# Fitting a minibinder to the helices of prefoldin subunit alpha

The site on prefoldin subunit alpha from Thermoprotei posed a mixed chemical problem. Its helices carried leucines and a valine among acidic and basic side chains, so a binder had to cover nonpolar surface while accommodating charges of both signs. The structures and the changes in binding described here were all predicted by computer, and none was measured.

Target sequence: MSASSAMLEFENLDKLKQYTDKKIAEISAELGEILRRVDVLHSTIEVKKKFLEALSIKGQEKPYEGIALGGEIYLMVDPPAESLVSLYESLSENLNRKLTSYRNLKNALSKIPSTPELQVSATLILDNDIPKYIIIKTSK

Starting binder, 77 residues: EPPTIRLRNVSEAAKRFIRRFLRDRPASRPPAHVIETPDGERFPLDRDQAEDLGLIFARSPELRRHAEAFREALAAA

A model of the two together, with the target as the first chain:
């Protein structure tokens, strides 16, 4: 069974809503940290380029892909700042898609009518950490 | 016309991030705010986008003052 597939059970819809808000906040915090790192690296890249231009040195920037370790895993040892920026920007795109999916979940949950006379439990089905199904179970 | 949040001292990296963030998220509601950079570039945002950018910017010391502007704008609306 893939670790990315999950079934999460909640006592009620409020707990599922709380979980959704928590995930949005966590993903947003991760994106903010990545942006902080990219901002620092970009500043460093610009200073280096201006310094080299003042010395009339034309820098060569080869793509740094790292060392394949098998499967889809790569090793990077002291990579250039430009390569780190590219990697962090790719990571941020993946996190942005995940954030959008949890925002879509929040909006979908707002469409479920409140039925205070029913006890409702909820199950959230994730596929690769992306919400796919909300299963509602009613009882009295 | 939606209110404008004017950003100051925004890096090119932050501008590129905002463009990517908005490109990858289809608009689902009318704009509630507009971000304007110092060079005049404008990015319309719906309420959810503005809330998320505020949370994202709060994690960066260099951008945290902009997170406060989002929070204030959202509270005023």
């Amino acid at each position: 069974m893939s670790a990315s597939s999950a079934m999460l059970e909640f006592e009620n819809l409020d707990k599922l809503k709380q979980y959704t808000d928590k995930k949005i906040a966590e993903i947003s915090a991760e994106l903010g940290e990545i942006l902080r790192r990219v901002d620092v690296l970009h500043s460093t890249i610009e200073v280096k380029k201006k310094f080299l231009e003042a010395l009339s040195i034309k820098g060569q920037e080869k793509p740094y892909e790292g060392i394949a370790l098998g499967g889809e895993i790569y090793l990077m040892v002291d990579p250039p700042a430009e390569s780190l920026v590219s990697l962090y920007e790719s990571l941020s795109e993946n996190l942005n898609r995940k954030l959008t999916s949890y925002r879509n979940l929040k909006n979908a949950l707002s469409k479920i009518p409140s039925t205070p006379e029913l006890q409702v439990s909820a199950t959230l089905i994730l596929d690769n950490d992306i919400p796919k199904y909300i299963i509602i179970k009613t009882s009295k | 016309e939606p209110p404008t949040i004017r950003l100051r001292n925004v890096s090119e990296a932050a501008k590129r991030f905002i463009r990517r963030f908005l490109r990858d998220r289809p608009a689902s509601r009318p704009p509630a705010h507009v971000i304007e950079t110092p060079d005049g570039e404008r990015f319309p945002l719906d309420r959810d986008q503005a809330e998320d950018l505020g949370l994202i910017f709060a994690r960066s010391p260099e951008l945290r003052r902009h997170a406060e502007a989002f929070r204030e704008a959202l509270a005023a609306a």

Each step was compared with the parent sequence, meaning the best design up to that point. All mutations were in the binder, and residues belong to the binder unless labelled as the target's.

## Step 1: S11A/R20H

S11, in a loop, hydrogen-bonded to target D39, while R20, on helix 1, formed salt bridges with target E89 and E93. The calculation disfavored the pair and gave no reliable bound structure. Histidine is shorter than arginine and mostly neutral, so it probably served the glutamates poorly, but the two mutations were not tested separately.

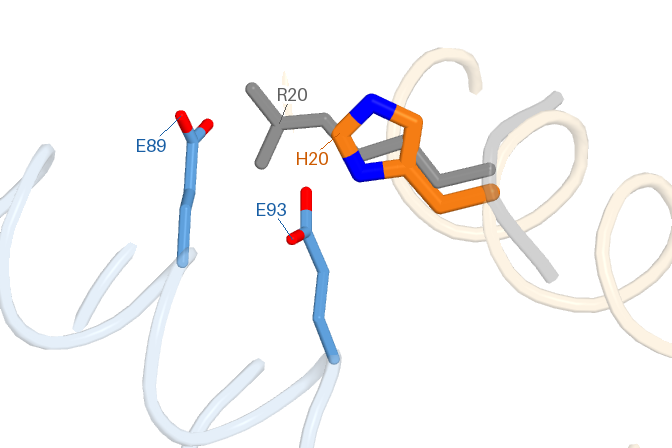
R20H beside target E89 and E93, with the old side chain in gray, the new one in orange and target residues in blue. Throughout, dashed lines are the polar contacts of just the one model drawn; the description keeps to bonds found in a majority of the models.

## Step 2: R59M

R59, on helix 2, lay against target A29 and G32 without forming a salt bridge. Methionine was disfavored, and the binder could not be placed with confidence. The original contacts offered no clear explanation.

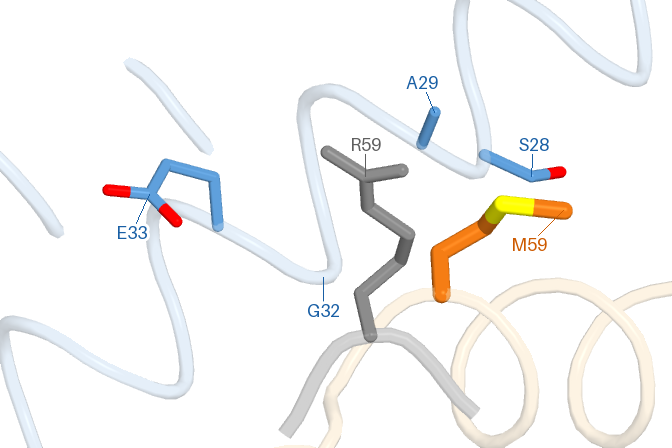
R59M with target S28, A29, G32 and E33.

## Step 3: I56V

I56, also on helix 2, rested on target S28, L31 and G32. Trimming it to valine was disfavored by the calculation, and the binding geometry became uncertain. Glycine leaves a hollow on a helix surface, and isoleucine's extra carbon may have helped fill the one at target G32.

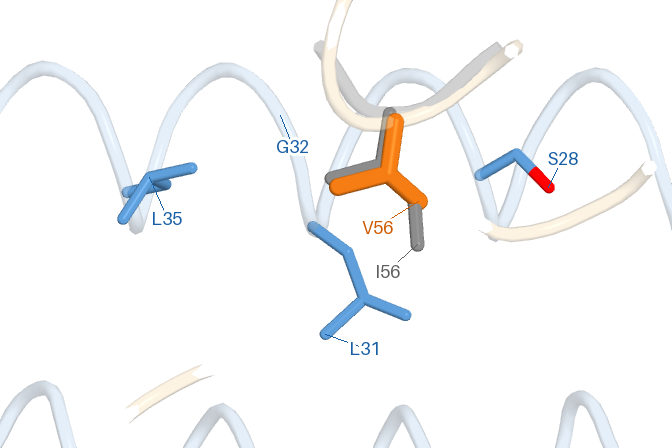
I56V among target S28, L31, G32 and L35.

## Step 4: E51T

From helix 2, E51 made a salt bridge with target R103. The calculation disfavored threonine here. No dependable complex emerged, but a short, neutral side chain would have given up both reach and attraction to the arginine.

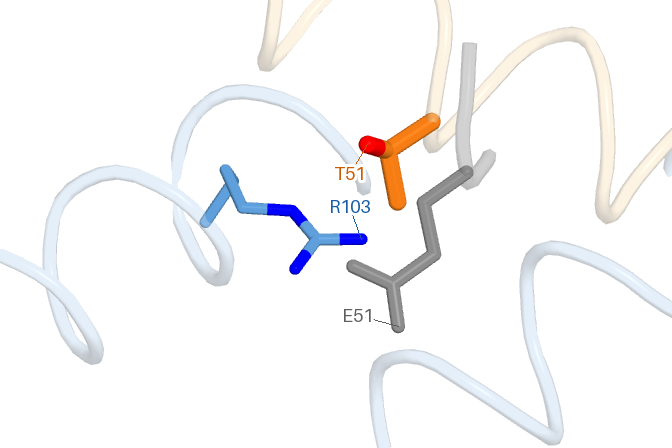
E51T next to target R103.

## Step 5: D52Y

The neighboring D52 touched target L99 and paired with the charge of target R103. Tyrosine was disfavored, leaving no trustworthy contacts to inspect. Either the missing carboxylate or the bulk of the ring could have been responsible.

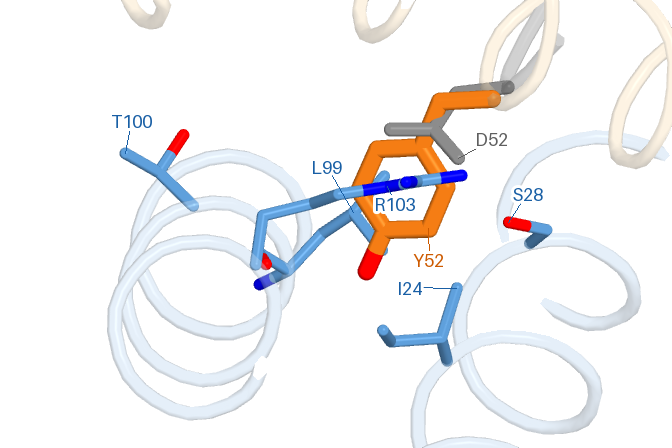
D52Y laid onto the earlier design's pose, near target L99, T100 and R103.

## Step 6: D48T

D48, a turn earlier on helix 2, lay against target R103 and also formed a salt bridge with it. This variant was disfavored by the calculation, and its placement was unresolved. Together with the previous two steps, it suggested that target R103 preferred acidic surroundings. The starting design remained the parent sequence.

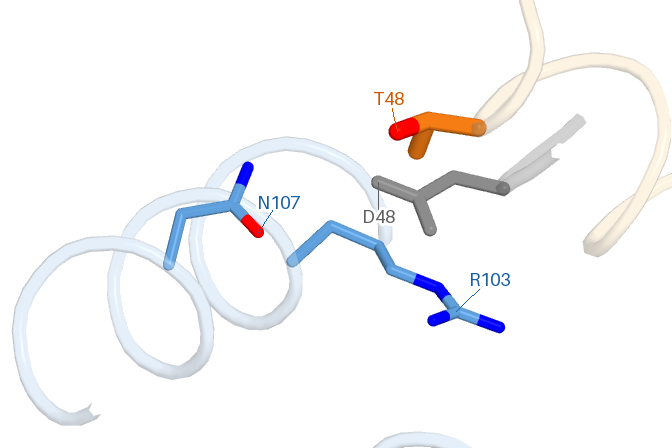
D48T with target R103 and N107.

## Step 7: A14V/S60Q

A14, on helix 1, only grazed target L35, and the loop residue S60 scarcely reached target R36. The calculation strongly favored the double mutation, which became the parent sequence.

V14 now packed against target L35, and Q60 extended over target G32 and R36. Elsewhere, A13 gained contact with target V38 and D39, while the salt bridges from R20 to target E89 and from D48 to target R103 were lost. Both larger side chains plausibly filled gaps at the interface, although neither could be credited alone.

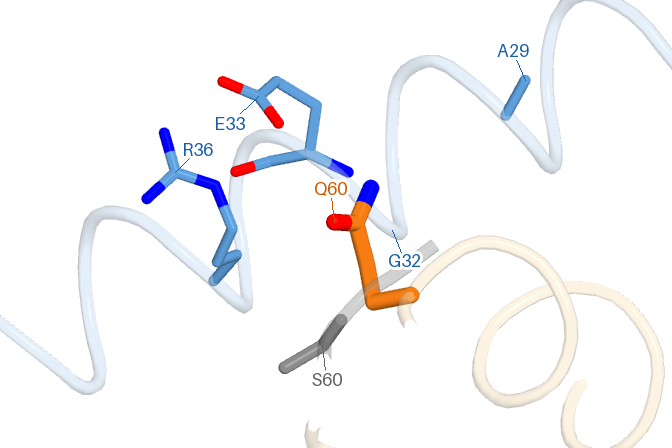
S60Q alongside target A29, G32, E33 and R36.

## Step 8: L63Y

L63, in the loop after helix 2, touched target L35. Tyrosine was favored by the calculation and carried forward.

Y63 kept that contact, added packing against target R36 and hydrogen-bonded to target D39. It probably suited this boundary between nonpolar and charged surface because its ring could cover the leucine while its hydroxyl met the carboxylate. R20 also switched its salt bridge from target E93 to E89.

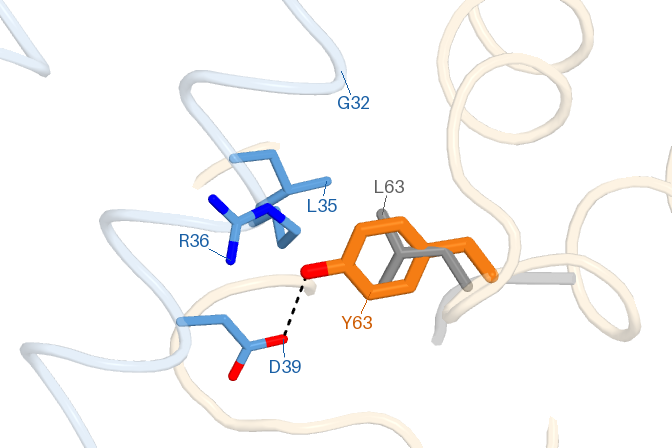
L63Y with target G32, L35, R36 and D39.

## Step 9: A13Y

A13, on helix 1, sat against target V38, D39 and H42. The calculation disfavored tyrosine at this position.

Y13 retained those neighbors, reached target L35 and hydrogen-bonded to target E89, while R16 lost its packing against that glutamate. The ring may have crowded a closely fitting spot, at a cost that its added contacts did not repay.

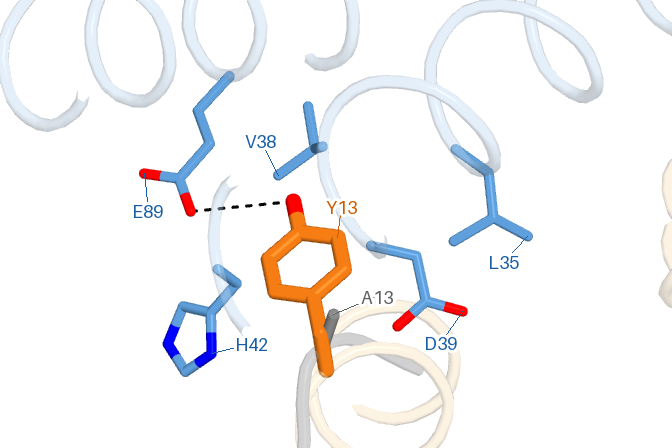
A13Y amid target L35, V38, D39, H42 and E89.

## Step 10: E12P/D24N

Both positions lay on helix 1. E12 had no lasting contact with the target, whereas D24 touched target E93, an acid beside an acid. The combination was strongly disfavored by the calculation.

The binder shifted on the target. N24 met target L35 and hydrogen-bonded to target S92 and N96, but S11 lost its bond to target D39, and A13 left target V38 and D39. Proline, which restricts the backbone and lacks an amide hydrogen, may have altered the start of the helix, or N24 may have encouraged the new placement. This step could not distinguish the two.

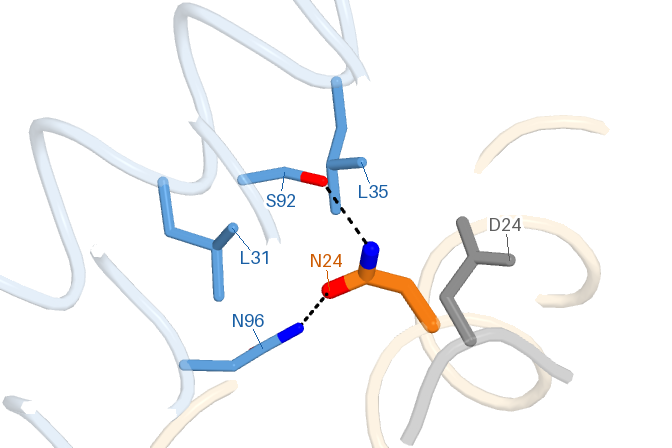
D24N, with the old binder laid onto the new pose, near target L31, L35, S92 and N96.

## Step 11: R59L

In the parent sequence, R59 now leaned on target S28 and A29. The calculation was essentially indifferent to leucine, so arginine stayed. L59 touched the same two residues, suggesting that a positive charge was not needed there in this background.

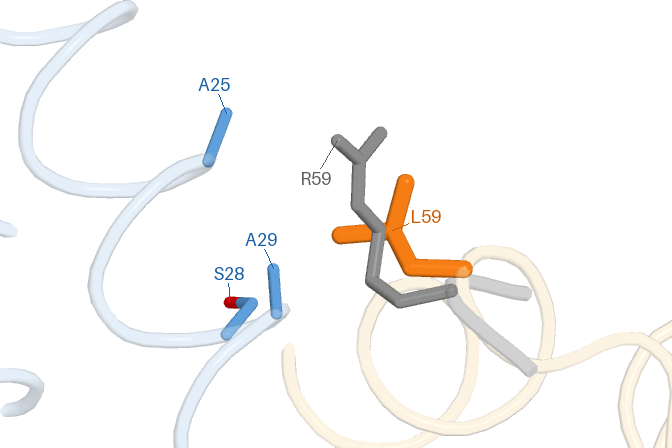
R59L facing target A25, S28 and A29.

## Step 12: A13V

This mutation put a branched side chain where the methyl group of A13 met target V38, D39 and H42. Valine was disfavored, even though it kept all of those partners. Since tyrosine had also been disfavored, limited room seemed a likely reason, with valine's lower helix propensity a possible contributor.

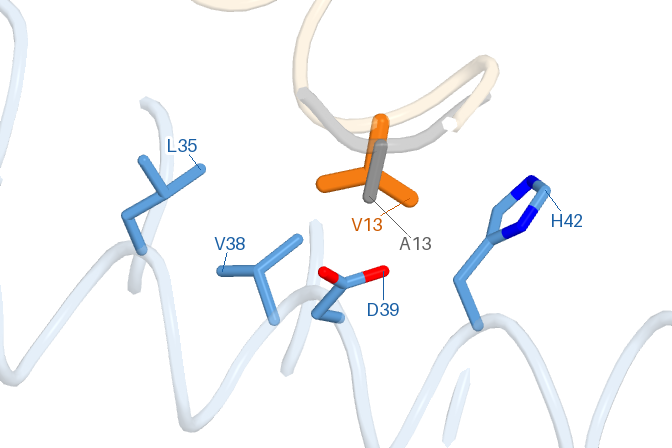
A13V with target L35, V38, D39 and H42.

## Step 13: R25S

R25, in the loop after helix 1, touched and hydrogen-bonded to target T100, with its positive charge close to target R103. The calculation favored serine, and it joined the parent sequence.

S25 kept a hydrogen bond to target T100 and added one to the backbone of target N96. D24 also gained a bond to target N96, and R20 one to the backbone of target E89. The small, neutral residue probably relieved repulsion while still satisfying nearby polar groups.

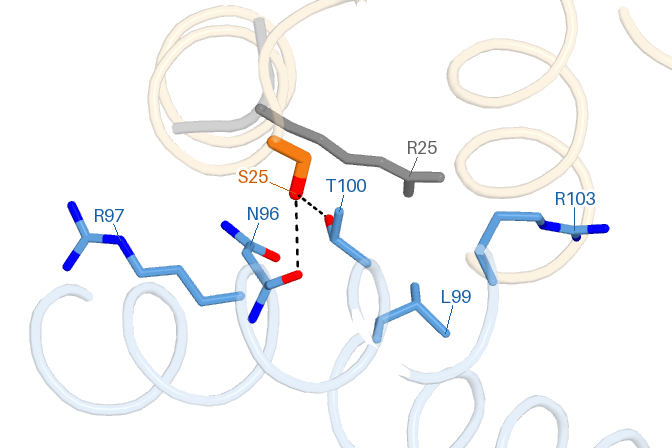
R25S near target N96, T100 and R103.

## Step 14: E51D

E51 still held its salt bridge with target R103. Shortening it to aspartate was neither favored nor disfavored, and glutamate was retained.

D51 hardly reached the arginine. Set beside the threonine result, this hinted that nearby negative charge mattered more than a direct bridge, although the two mutations were made in different parent sequences.

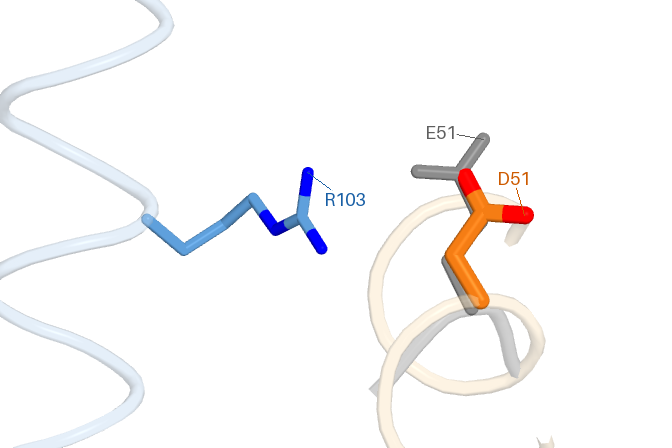
E51D beside target R103.

## Step 15: E1G

E1, at the binder's N-terminus, had no persistent partner on the target. Glycine left the calculated outcome about the same and was not kept. G1 made no stable contact either, as expected of a position outside the interface.

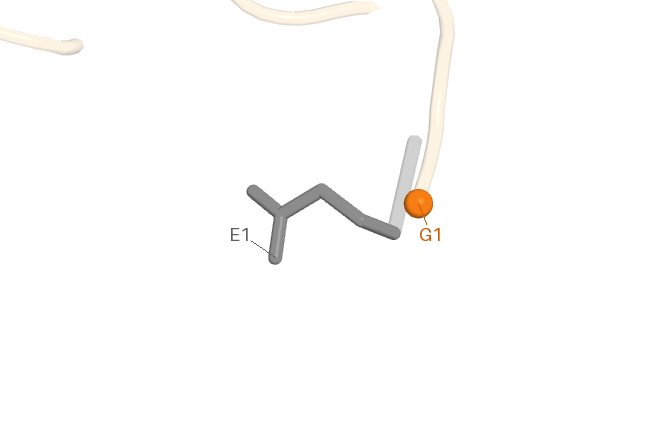
E1G, with no target residue close enough to be drawn.

## Step 16: S11G/R59A

S11 hydrogen-bonded to target D39, and R59 lay on target S28 and A29. The pair was favored by the calculation and carried forward.

G11 had no regular contact with the target, A59 touched only target A29, and A13 lost contact with target V38. The contacts therefore did not explain the gain. Glycine may have relaxed the loop, or alanine may have fitted more easily against the target helix, but neither mutation was isolated.

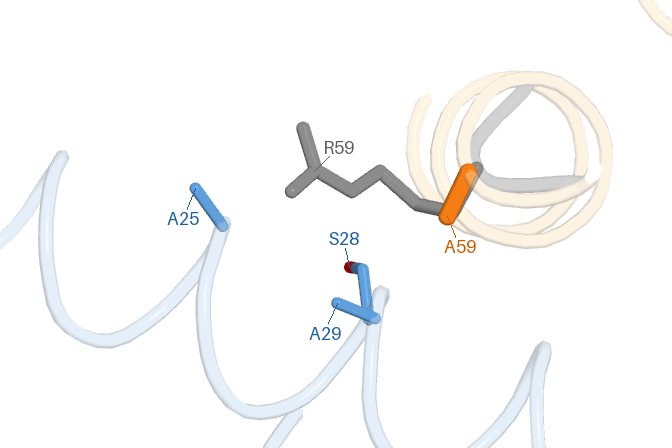
R59A opposite target A25, S28 and A29.

## The resulting design

The best design overall carried S11G/A14V/R25S/R59A/S60Q/L63Y. The calculation strongly favored it over the start and predicted its interface with confidence.

Final sequence: EPPTIRLRNVGEAVKRFIRRFLRDSPASRPPAHVIETPDGERFPLDRDQAEDLGLIFAAQPEYRRHAEAFREALAAA

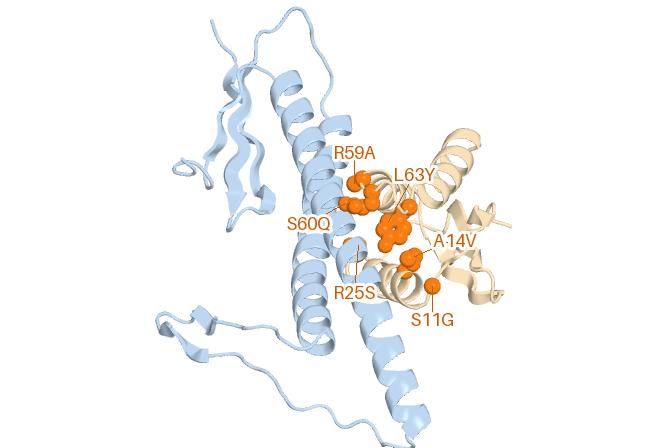
The whole final complex, with the target in pale blue, the binder in pale orange and side chains that differ from the start as orange spheres.

## What this target wants from a binder

The predictions favored nonpolar coverage of target L31 and L35, supplied in the final design by F17, I56, F57 and Y63. At the edge of that patch they favored side chains able both to pack and to hydrogen-bond, with Y63 bonding to target D39 and Q60 to target E33. Q60 was favored jointly with V14, as G11 was with A59.

Around the patch, the favored designs largely matched the target's charges. R16 and R20 paired with target E89, D24 paired with target R97, and the acids D48, E51 and D52 surrounded target R103. Small residues were preferred at position 13, where alanine lay against target D39 and H42, and at position 25, where serine bonded to target N96 and T100.

The predictions argued against enlarging A13, shortening I56, replacing the acids around target R103 with neutral residues, or keeping a positive charge beside it at position 25. R59M and the pairs S11A/R20H and E12P/D24N were also disfavored, for less certain reasons.